Researcher: The target is a MarR family transcriptional regulator from Alphaproteobacteria, possibly just one domain of it. The site spans its N-terminal loop and several helices, and the minibinder has 94 residues.

Target sequence: MAINRTYKPMLDAMGITYPQYLVLSVLGENDGATVGAIAQRLFLESSTVTPPVKRLEQAGLVTRQRSAEDERQVQVRLTDAGRALLTECDCLGQTMFARSGMTAEQLDDLNHRVQGLRAKLVE

Starting binder: GPLTLDREELREPDPKVQVLMEDDDGRLYGQMIEFHPDPDNGRDHVMLGLILIDPDDENNFFILGHAFFPVADIEDPQEFAERAAEELLEILAN

Computed backbone of the complex, before any changes:
Amino acid sequence: MAINRTYKPMLDAMGITYPQYLVLSVLGENDGATVGAIAQRLFLESSTVTPPVKRLEQAGLVTRQRSAEDERQVQVRLTDAGRALLTECDCLGQTMFARSGMTAEQLDDLNHRVQGLRAKLVE
Amino acid sequence: GPLTLDREELREPDPKVQVLMEDDDGRLYGQMIEFHPDPDNGRDHVMLGLILIDPDDENNFFILGHAFFPVADIEDPQEFAERAAEELLEILAN
């Protein structure tokens, strides 16, 4: 999936940050995901995911609701505006992906290796 | 050239971009360091990005990979930026 291929000027034009885009992308795959599930998908801590989710809610792009089964879990859903914005980002992201000259597998590998720096740089 | 980065600059909102290398096809790779504040909980983060830079407009770049670091874990921003550049170059070489 092309989550990490996002074109920075595109995000600025749409008024969202990269972490906010990452959240929207996960919800496009799994609408109604909990904050914990979003964090797992992105290899982030829940505490890192909560601020972009709050900003997206303030912007009217998602809604948040505590799970009836476990009040500690917060479920996040795309609004119509959020889905429209994600669709636009995905369309532009396909263009940027093609211009990179990389396969999806190459981009995933690159992102995974960059994620590995979390342990190396602060050890 | 290499980034020069102190604690005040680390927290500036504009991304800090350094060109790392150019490949044989003319692709320009860089690092990006971007501040991501958390005013509600006080757990500010920095995003490190490996980026592909448009050689005609360095504000036009694609994020190839990223990692987030709590600001509290970064004792020396200059050392962090230098080590990050070295590691990203190793990733690009392999």

How should I read the results?

Modeller: Every structure and outcome here is computed, and none comes from a binding measurement. Substitutions are always in the binder. Each mutant is compared with the working design, the best so far.

Researcher: What does Asp73Ser do?

Modeller: Predicted affinity is essentially unchanged, so the starting design stays. Either side chain rests against the target's Val122 from this loop, suggesting that the contact needs no charge.

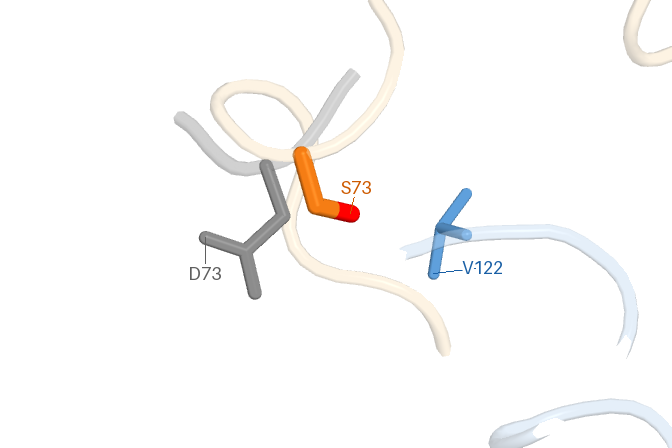
Asp73Ser beside the target's Val122, with the old side chain gray, the new one orange and target residues blue. In every panel, a dashed line is a polar contact in that particular model; the text follows the consensus of the predictions, so the two can differ.

Researcher: And His45Asn, in strand 3?

Modeller: Predicted affinity holds steady, and His45 stays. Histidine lies against the target's Thr48, while the smaller asparagine only grazes it, apparently at little cost.

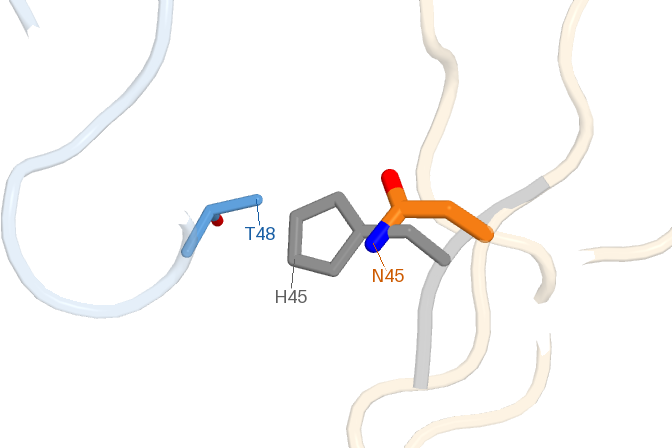
His45Asn with the target's Thr48.

Researcher: What about His36Tyr, in strand 2?

Modeller: Predicted affinity is higher, and this becomes the working design. Histidine contacts the target's Pro19, whereas tyrosine covers both Pro19 and Thr17. The larger ring probably buries more surface, and aromatic faces suit proline rings.

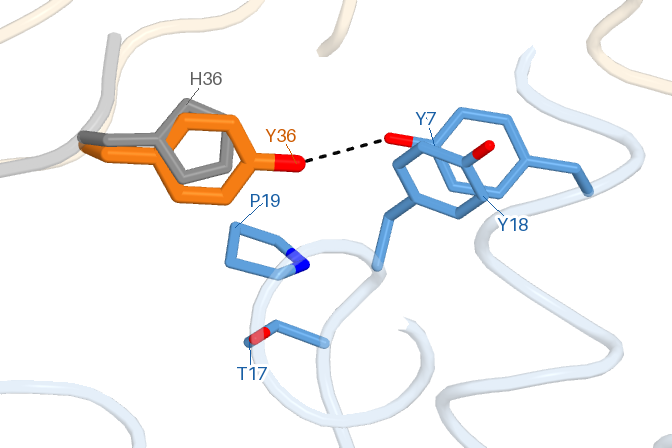
His36Tyr with the target's Tyr7, Thr17, Tyr18 and Pro19.

Researcher: How does Asp73Glu/Glu87Asp fare?

Modeller: It is predicted to stabilize the complex, and both substitutions carry forward. The longer Glu73 gains a salt bridge to the target's Arg118 while still touching Val122. In helix 2, Asp87 keeps glutamate's contact with the target's Leu117 and its salt bridge to Lys120. The added bridge is a plausible cause, but the pair changes together.

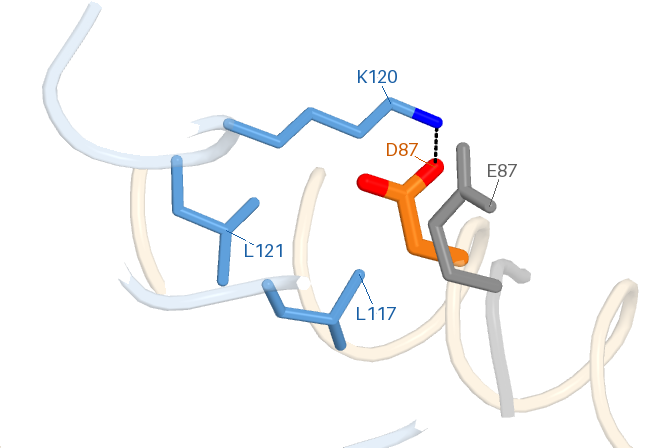
Glu87Asp with the target's Leu117, Lys120 and Leu121.

Researcher: What happens with Asn94Glu, at the binder's C-terminus?

Modeller: Predicted affinity stays about level, so it is not adopted. Asparagine hardly reaches the target's Arg113, while glutamate forms a salt bridge with it. An ion pair at a chain end may be too mobile and solvated to add much.

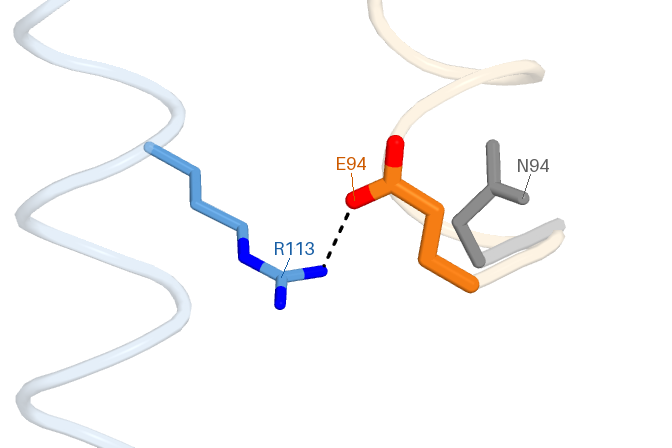
Asn94Glu with the target's Arg113.

Researcher: And Asp38Asn/His66Gln/Pro70Leu/Glu73Leu?

Modeller: Predicted affinity decreases. In strand 4, His66 hydrogen-bonds to the target's Tyr18, Asn111 and Gln115 and touches Leu22. Glutamine retains only contact with Tyr18 and a backbone bond to Asn111. Leu73 cannot form the bridge to the target's Arg118, Asn38 loosens from its Pro51, and Leu70 finds no lasting partner. The lost polar pairings probably contribute.

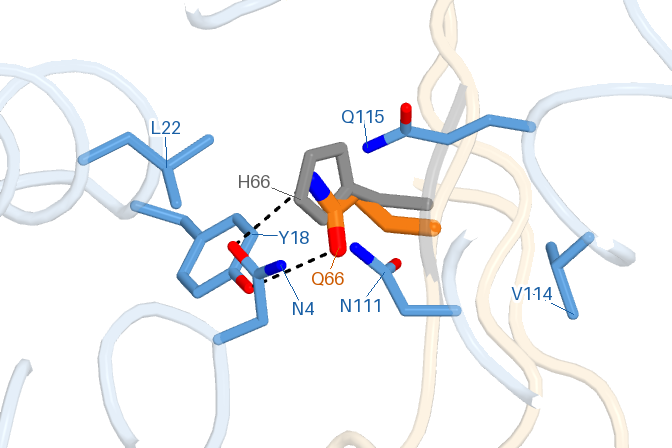
His66Gln with the target's Asn4, Tyr18, Leu22, Asn111, Val114 and Gln115.

Researcher: What comes of Glu34Asp/Leu48Met/Leu52Thr/Arg83Met?

Modeller: Predicted affinity is much lower. The shorter Asp34 loses the salt bridge to the target's Lys8, Thr52 leaves its Ser100, and Met83 gives up arginine's hydrogen bonds to the target backbone at Lys120 and Leu121. Met48 fits closer to the target's Val114 and Leu117, but any benefit seems outweighed.

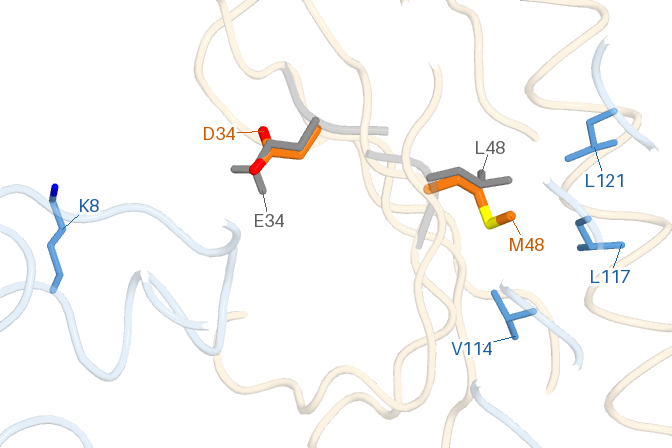
Leu48Met and Glu34Asp with the target's Lys8, Val114, Leu117 and Leu121.

Researcher: How about Ile63Met/Asp87Glu?

Modeller: This pair is predicted to destabilize the complex. In strand 4, Met63 adds the target's Tyr7 to the existing Tyr18 contact, and Glu87 keeps aspartate's partners. The binder's Pro39 slips off the target's Arg55, but the contacts offer no clear explanation.

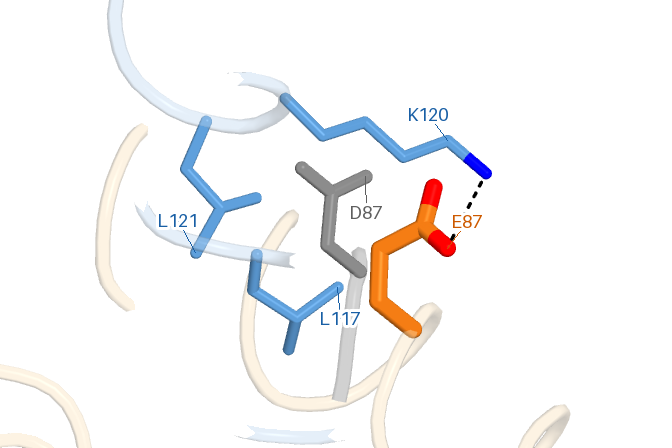
Asp87Glu with the target's Leu117, Lys120 and Leu121.

Researcher: What does Phe61Glu/Ala84Asp give?

Modeller: Lower predicted affinity. In strand 4, Phe61 lies along the target's Lys8, whereas glutamate makes a backbone hydrogen bond there and no salt bridge. Asp84 presses a charge against the target's Leu121, which alanine only brushes. Losing the ring or desolvating that carboxylate could each be costly.

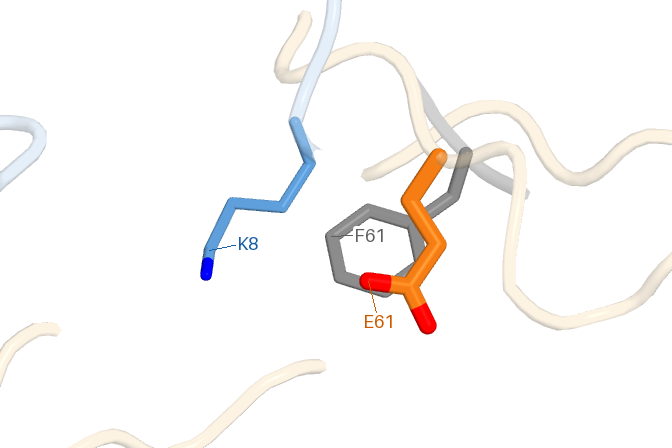
Phe61Glu with the target's Lys8.

Researcher: And Met32Ala/Arg43Glu/Leu52Phe/Ile63Met?

Modeller: Predicted affinity increases, making this the working design. In strand 3, Phe52 extends leucine's contact with the target's Ser100 to Met96 and Arg99. Met63 reaches the target's Arg5 and Tyr7 as well as Tyr18, and pairs with the Arg5 backbone. Glu43 removes a positive charge near the target's Arg118, while Ala32 just skims its Tyr7. Fuller packing and less repulsion may both help. No substitution earns the credit alone, and Met63 also appears in a mutant that fares worse.

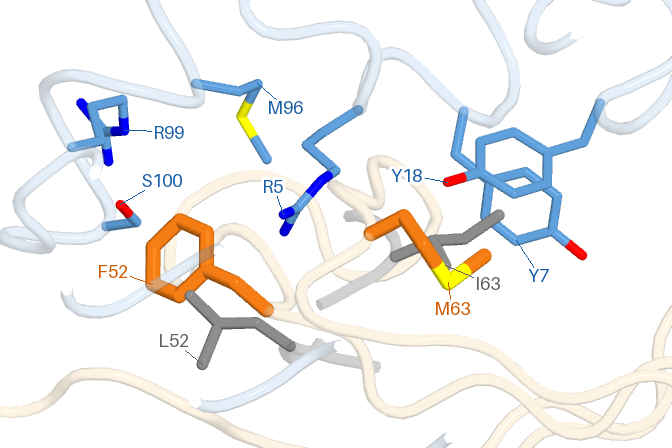
Ile63Met and Leu52Phe with the target's Arg5, Tyr7, Tyr18, Met96, Arg99 and Ser100.

Researcher: What is the effect of Leu64Met/Glu73Asp?

Modeller: Predicted affinity decreases. In strand 4, Leu64 touches the target's Met102 and Leu110 and makes a backbone hydrogen bond to Arg5. Methionine trades Leu110 for Leu107 and loses that bond. Asp73 keeps the bridge to the target's Arg118, so position 64 is the likelier cause.

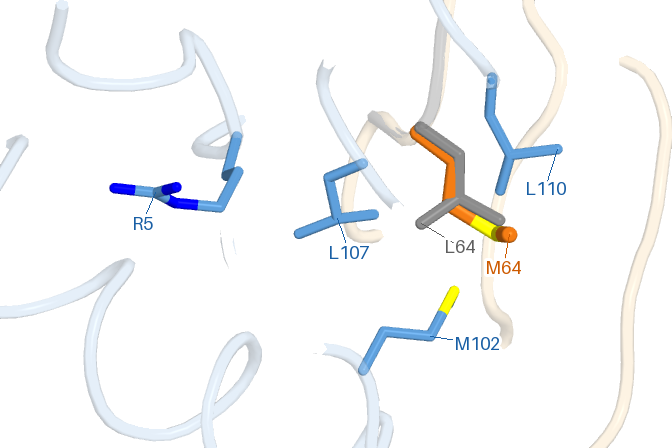
Leu64Met with the target's Arg5, Met102, Leu107 and Leu110.

Researcher: What about Glu34Gly/Met47Gln/Leu64Tyr/Ala84Leu?

Modeller: It is predicted to destabilize the complex substantially. Gly34 has no side chain to bond with the target's Tyr7 and Lys8, and polar Gln47 gives up methionine's close fit against its Tyr7 and Tyr18. Tyr64 touches more of the target but loses the backbone bond to Arg5, while Leu84 meets the target's Leu117. The added bulk apparently cannot make up for a looser hold on the target's N-terminal loop.

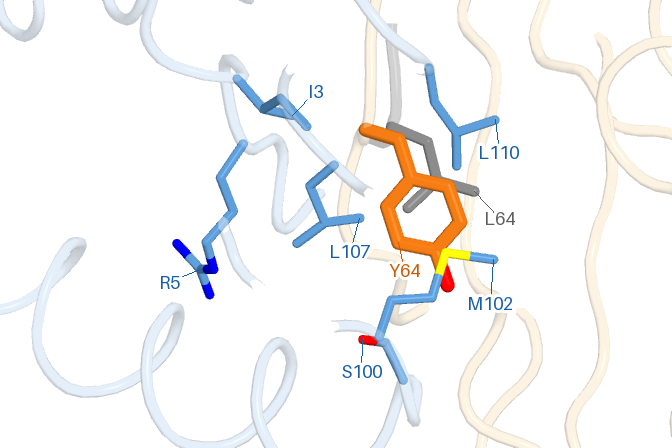
Leu64Tyr with the target's Ile3, Arg5, Ser100, Met102, Leu107 and Leu110.

Researcher: And Ala67Glu/Ala84Val?

Modeller: Predicted affinity is much the same, and the working design stands. In strand 4, Ala67 sits on the target's Val114, while glutamate lies against Gln115 and Arg118 without a salt bridge. Val84, like alanine, only brushes the target's Leu121. This looks like an even exchange of contacts.

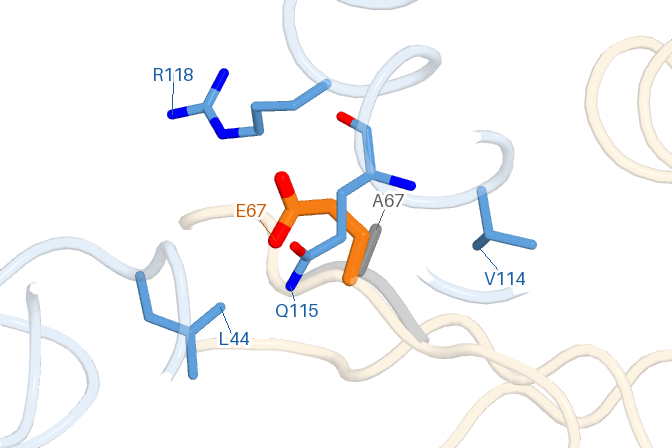
Ala67Glu with the target's Leu44, Val114, Gln115 and Arg118.

Researcher: How does Met63Leu/Phe68Leu do?

Modeller: Predicted affinity falls sharply. Leu63 loses methionine's hold on the target's Arg5, Tyr7 and Tyr18. Further along strand 4, Leu68 keeps the target's Leu22 and Leu44 but misses Pro19 and Thr48, which phenylalanine reaches. Both replacements are hydrophobic, so shape and reach probably matter.

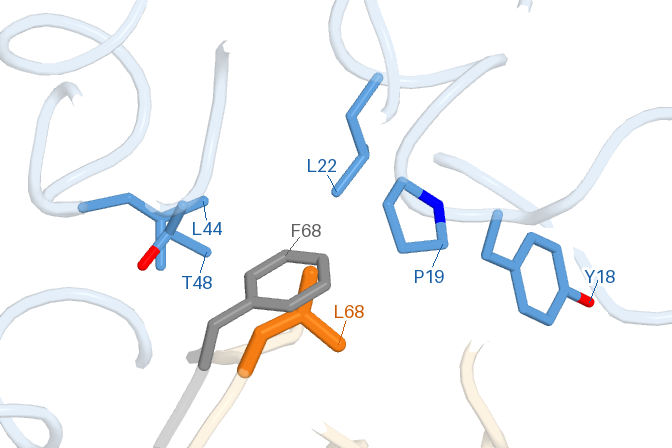
Phe68Leu with the target's Tyr18, Pro19, Leu22, Leu44 and Thr48.

Researcher: What happens with Phe52Tyr/Phe69Ser?

Modeller: Predicted affinity is far lower. Tyr52 no longer settles against the target's Met96, Arg99 and Ser100, perhaps because its hydroxyl is hard to accommodate. In strand 4, Phe69 covers the target's Leu117, Arg118, Leu121 and Val122, a largely nonpolar patch that the small, polar serine scarcely reaches. Either loss could dominate.

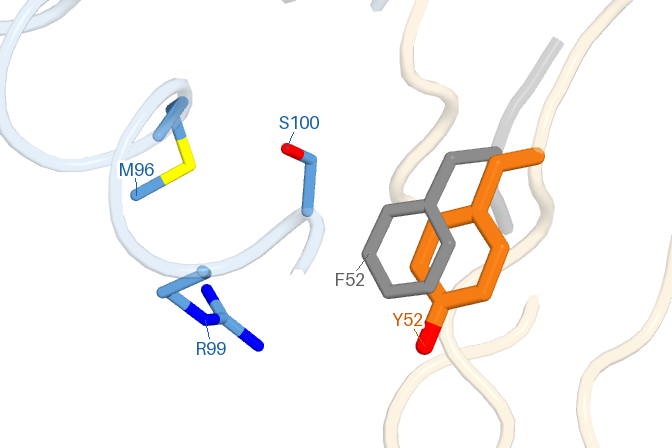
Phe52Tyr with the target's Met96, Arg99 and Ser100.

Researcher: And Pro15Arg/Leu64Tyr/Gly65Leu/Phe69Gln?

Modeller: Predicted affinity decreases greatly. No reliable binding arrangement emerges, so the new contacts are unknown. In the working design, Pro15 touches the target's Lys8, Leu64 and Phe69 cover nonpolar patches, and Gly65 lies near the target's Arg5, Asn111 and Val114. Bulk at 64 and 65 might crowd strand 4, but that is conjecture.

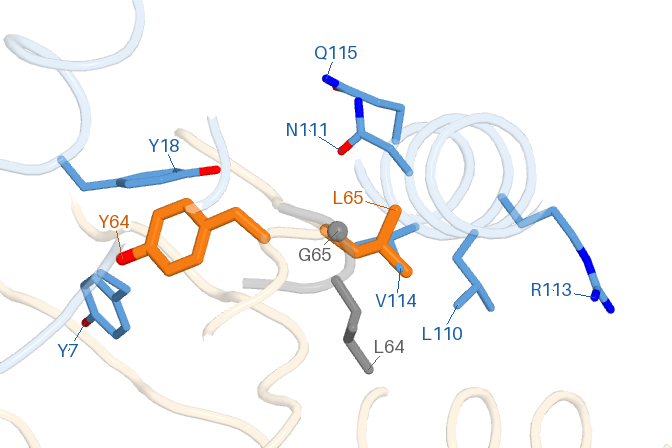
Leu64Tyr and Gly65Leu, overlaid on the working design's pose, with the target's Tyr7, Tyr18, Leu110, Asn111, Arg113, Val114 and Gln115.

Researcher: What does Phe61Asp do by itself?

Modeller: It is predicted to destabilize the complex. In this design Phe61 rests on the target's Tyr7 and pairs with the Lys8 backbone. Aspartate loses the ring contact, and the backbone bond shifts to Tyr7. Together with the glutamate mutant, this suggests that an acid cannot replace the ring, despite the nearby lysine.

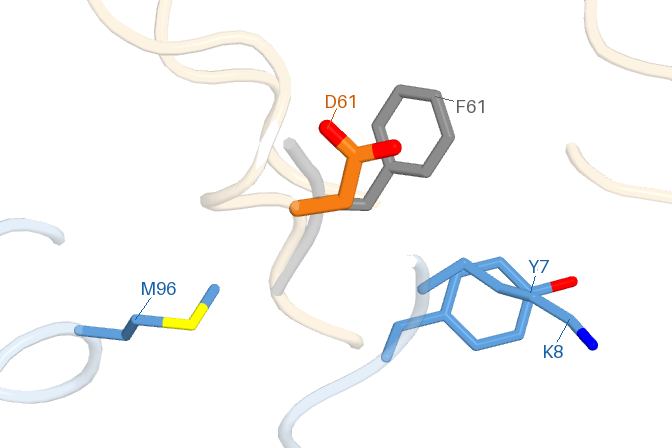
Phe61Asp with the target's Tyr7, Lys8 and Met96.

Researcher: How about His45Met/Phe61Ile/Met63Gln/Phe69Tyr?

Modeller: Predicted affinity drops steeply. Ile61 and Gln63 both lose the target's Tyr7, and Gln63 also lets go of its Arg5. Met45 touches the target's Thr48 without histidine's hydrogen bond. Tyr69 gains bonds to the target backbone but stops packing against Leu117. The binder's Glu34, Met47 and Ile51 lose their Tyr7 contacts too, so disruption around that tyrosine may be central.

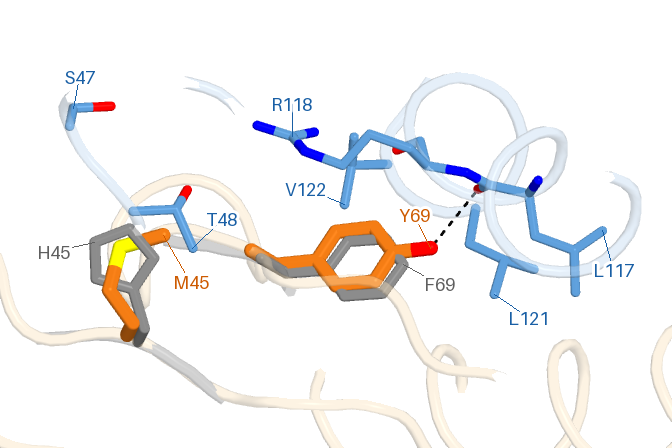
Phe69Tyr and His45Met with the target's Ser47, Thr48, Leu117, Arg118, Leu121 and Val122.

Researcher: And Asp54Asn/Asn60Asp/Phe61Tyr/Phe62Trp?

Modeller: Predicted affinity is lower. In strand 4, Phe62 nestles among the target's Ile3, Arg5, Met96, Phe97, Ser100 and Leu107. Tryptophan touches only Tyr7 and Met96, perhaps because it is too large for that space. Neutral Asn54 loses the salt bridge to the target's Arg99. Tyr61 shifts off the target's Tyr7 onto Lys8, while Asp60 gains a hydrogen bond to Tyr7 but leaves Met96. These effects cannot be separated.

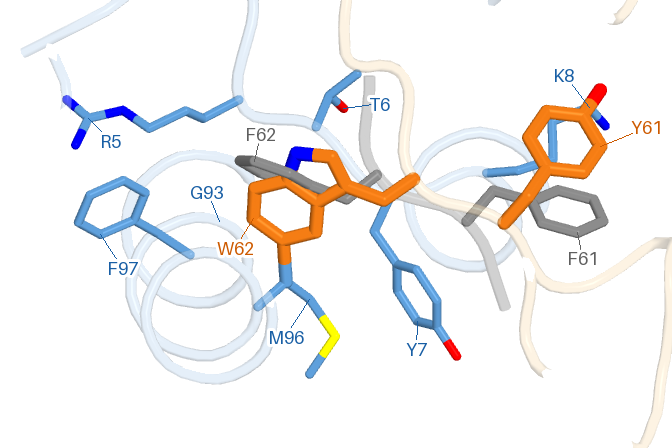
Phe62Trp and Phe61Tyr with the target's Arg5, Thr6, Tyr7, Lys8, Gly93, Met96 and Phe97.

Researcher: Which design is best overall?

Modeller: The one carrying Met32Ala/His36Tyr/Arg43Glu/Leu52Phe/Ile63Met/Asp73Glu/Glu87Asp. Its predicted affinity is far higher than the starting binder's, and its interface is modelled with confidence.

Final binder: GPLTLDREELREPDPKVQVLMEDDDGRLYGQAIEFYPDPDNGEDHVMLGLIFIDPDDENNFFMLGHAFFPVAEIEDPQEFAERAAEDLLEILAN

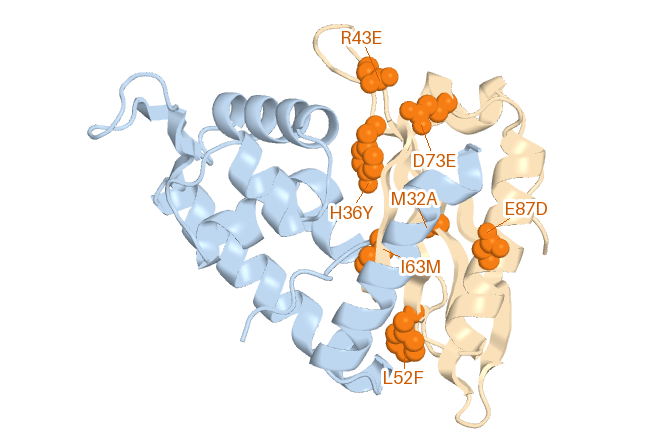
The whole final complex, with the target pale blue, the binder pale orange and side chains that differ from the start as orange spheres.

Researcher: So what does this target want from a binder?

Modeller: The predictions favor an interface built on strand 4, whose backbone bonds to the target's N-terminal loop. Along that strand, they favor phenylalanine at 61, 62, 68 and 69, methionine at 63, leucine at 64 and a hydrogen-bonding histidine at 66. Beside it, the binder's Tyr36 covers the target's Thr17 and Pro19, and Phe52 covers its Met96 and Ser100. The binder's Met47 meets the target's Tyr7 and Tyr18.

Around that core, the favored design pairs acids with the target's basic residues: Glu34 with Lys8, Asp54 with Arg99, Glu73 with Arg118 and Asp87 with Lys120. An extra bridge at the binder's tip makes no clear difference.

The predictions argue against an acid at 61, small or polar replacements at 52, 63 and 69, and extra bulk at 62, 64 and 65. The evidence is most direct for tyrosine at 36 and against aspartate at 61, since each appears as a lone substitution. Most other preferences are inferred from mutants that change several positions at once.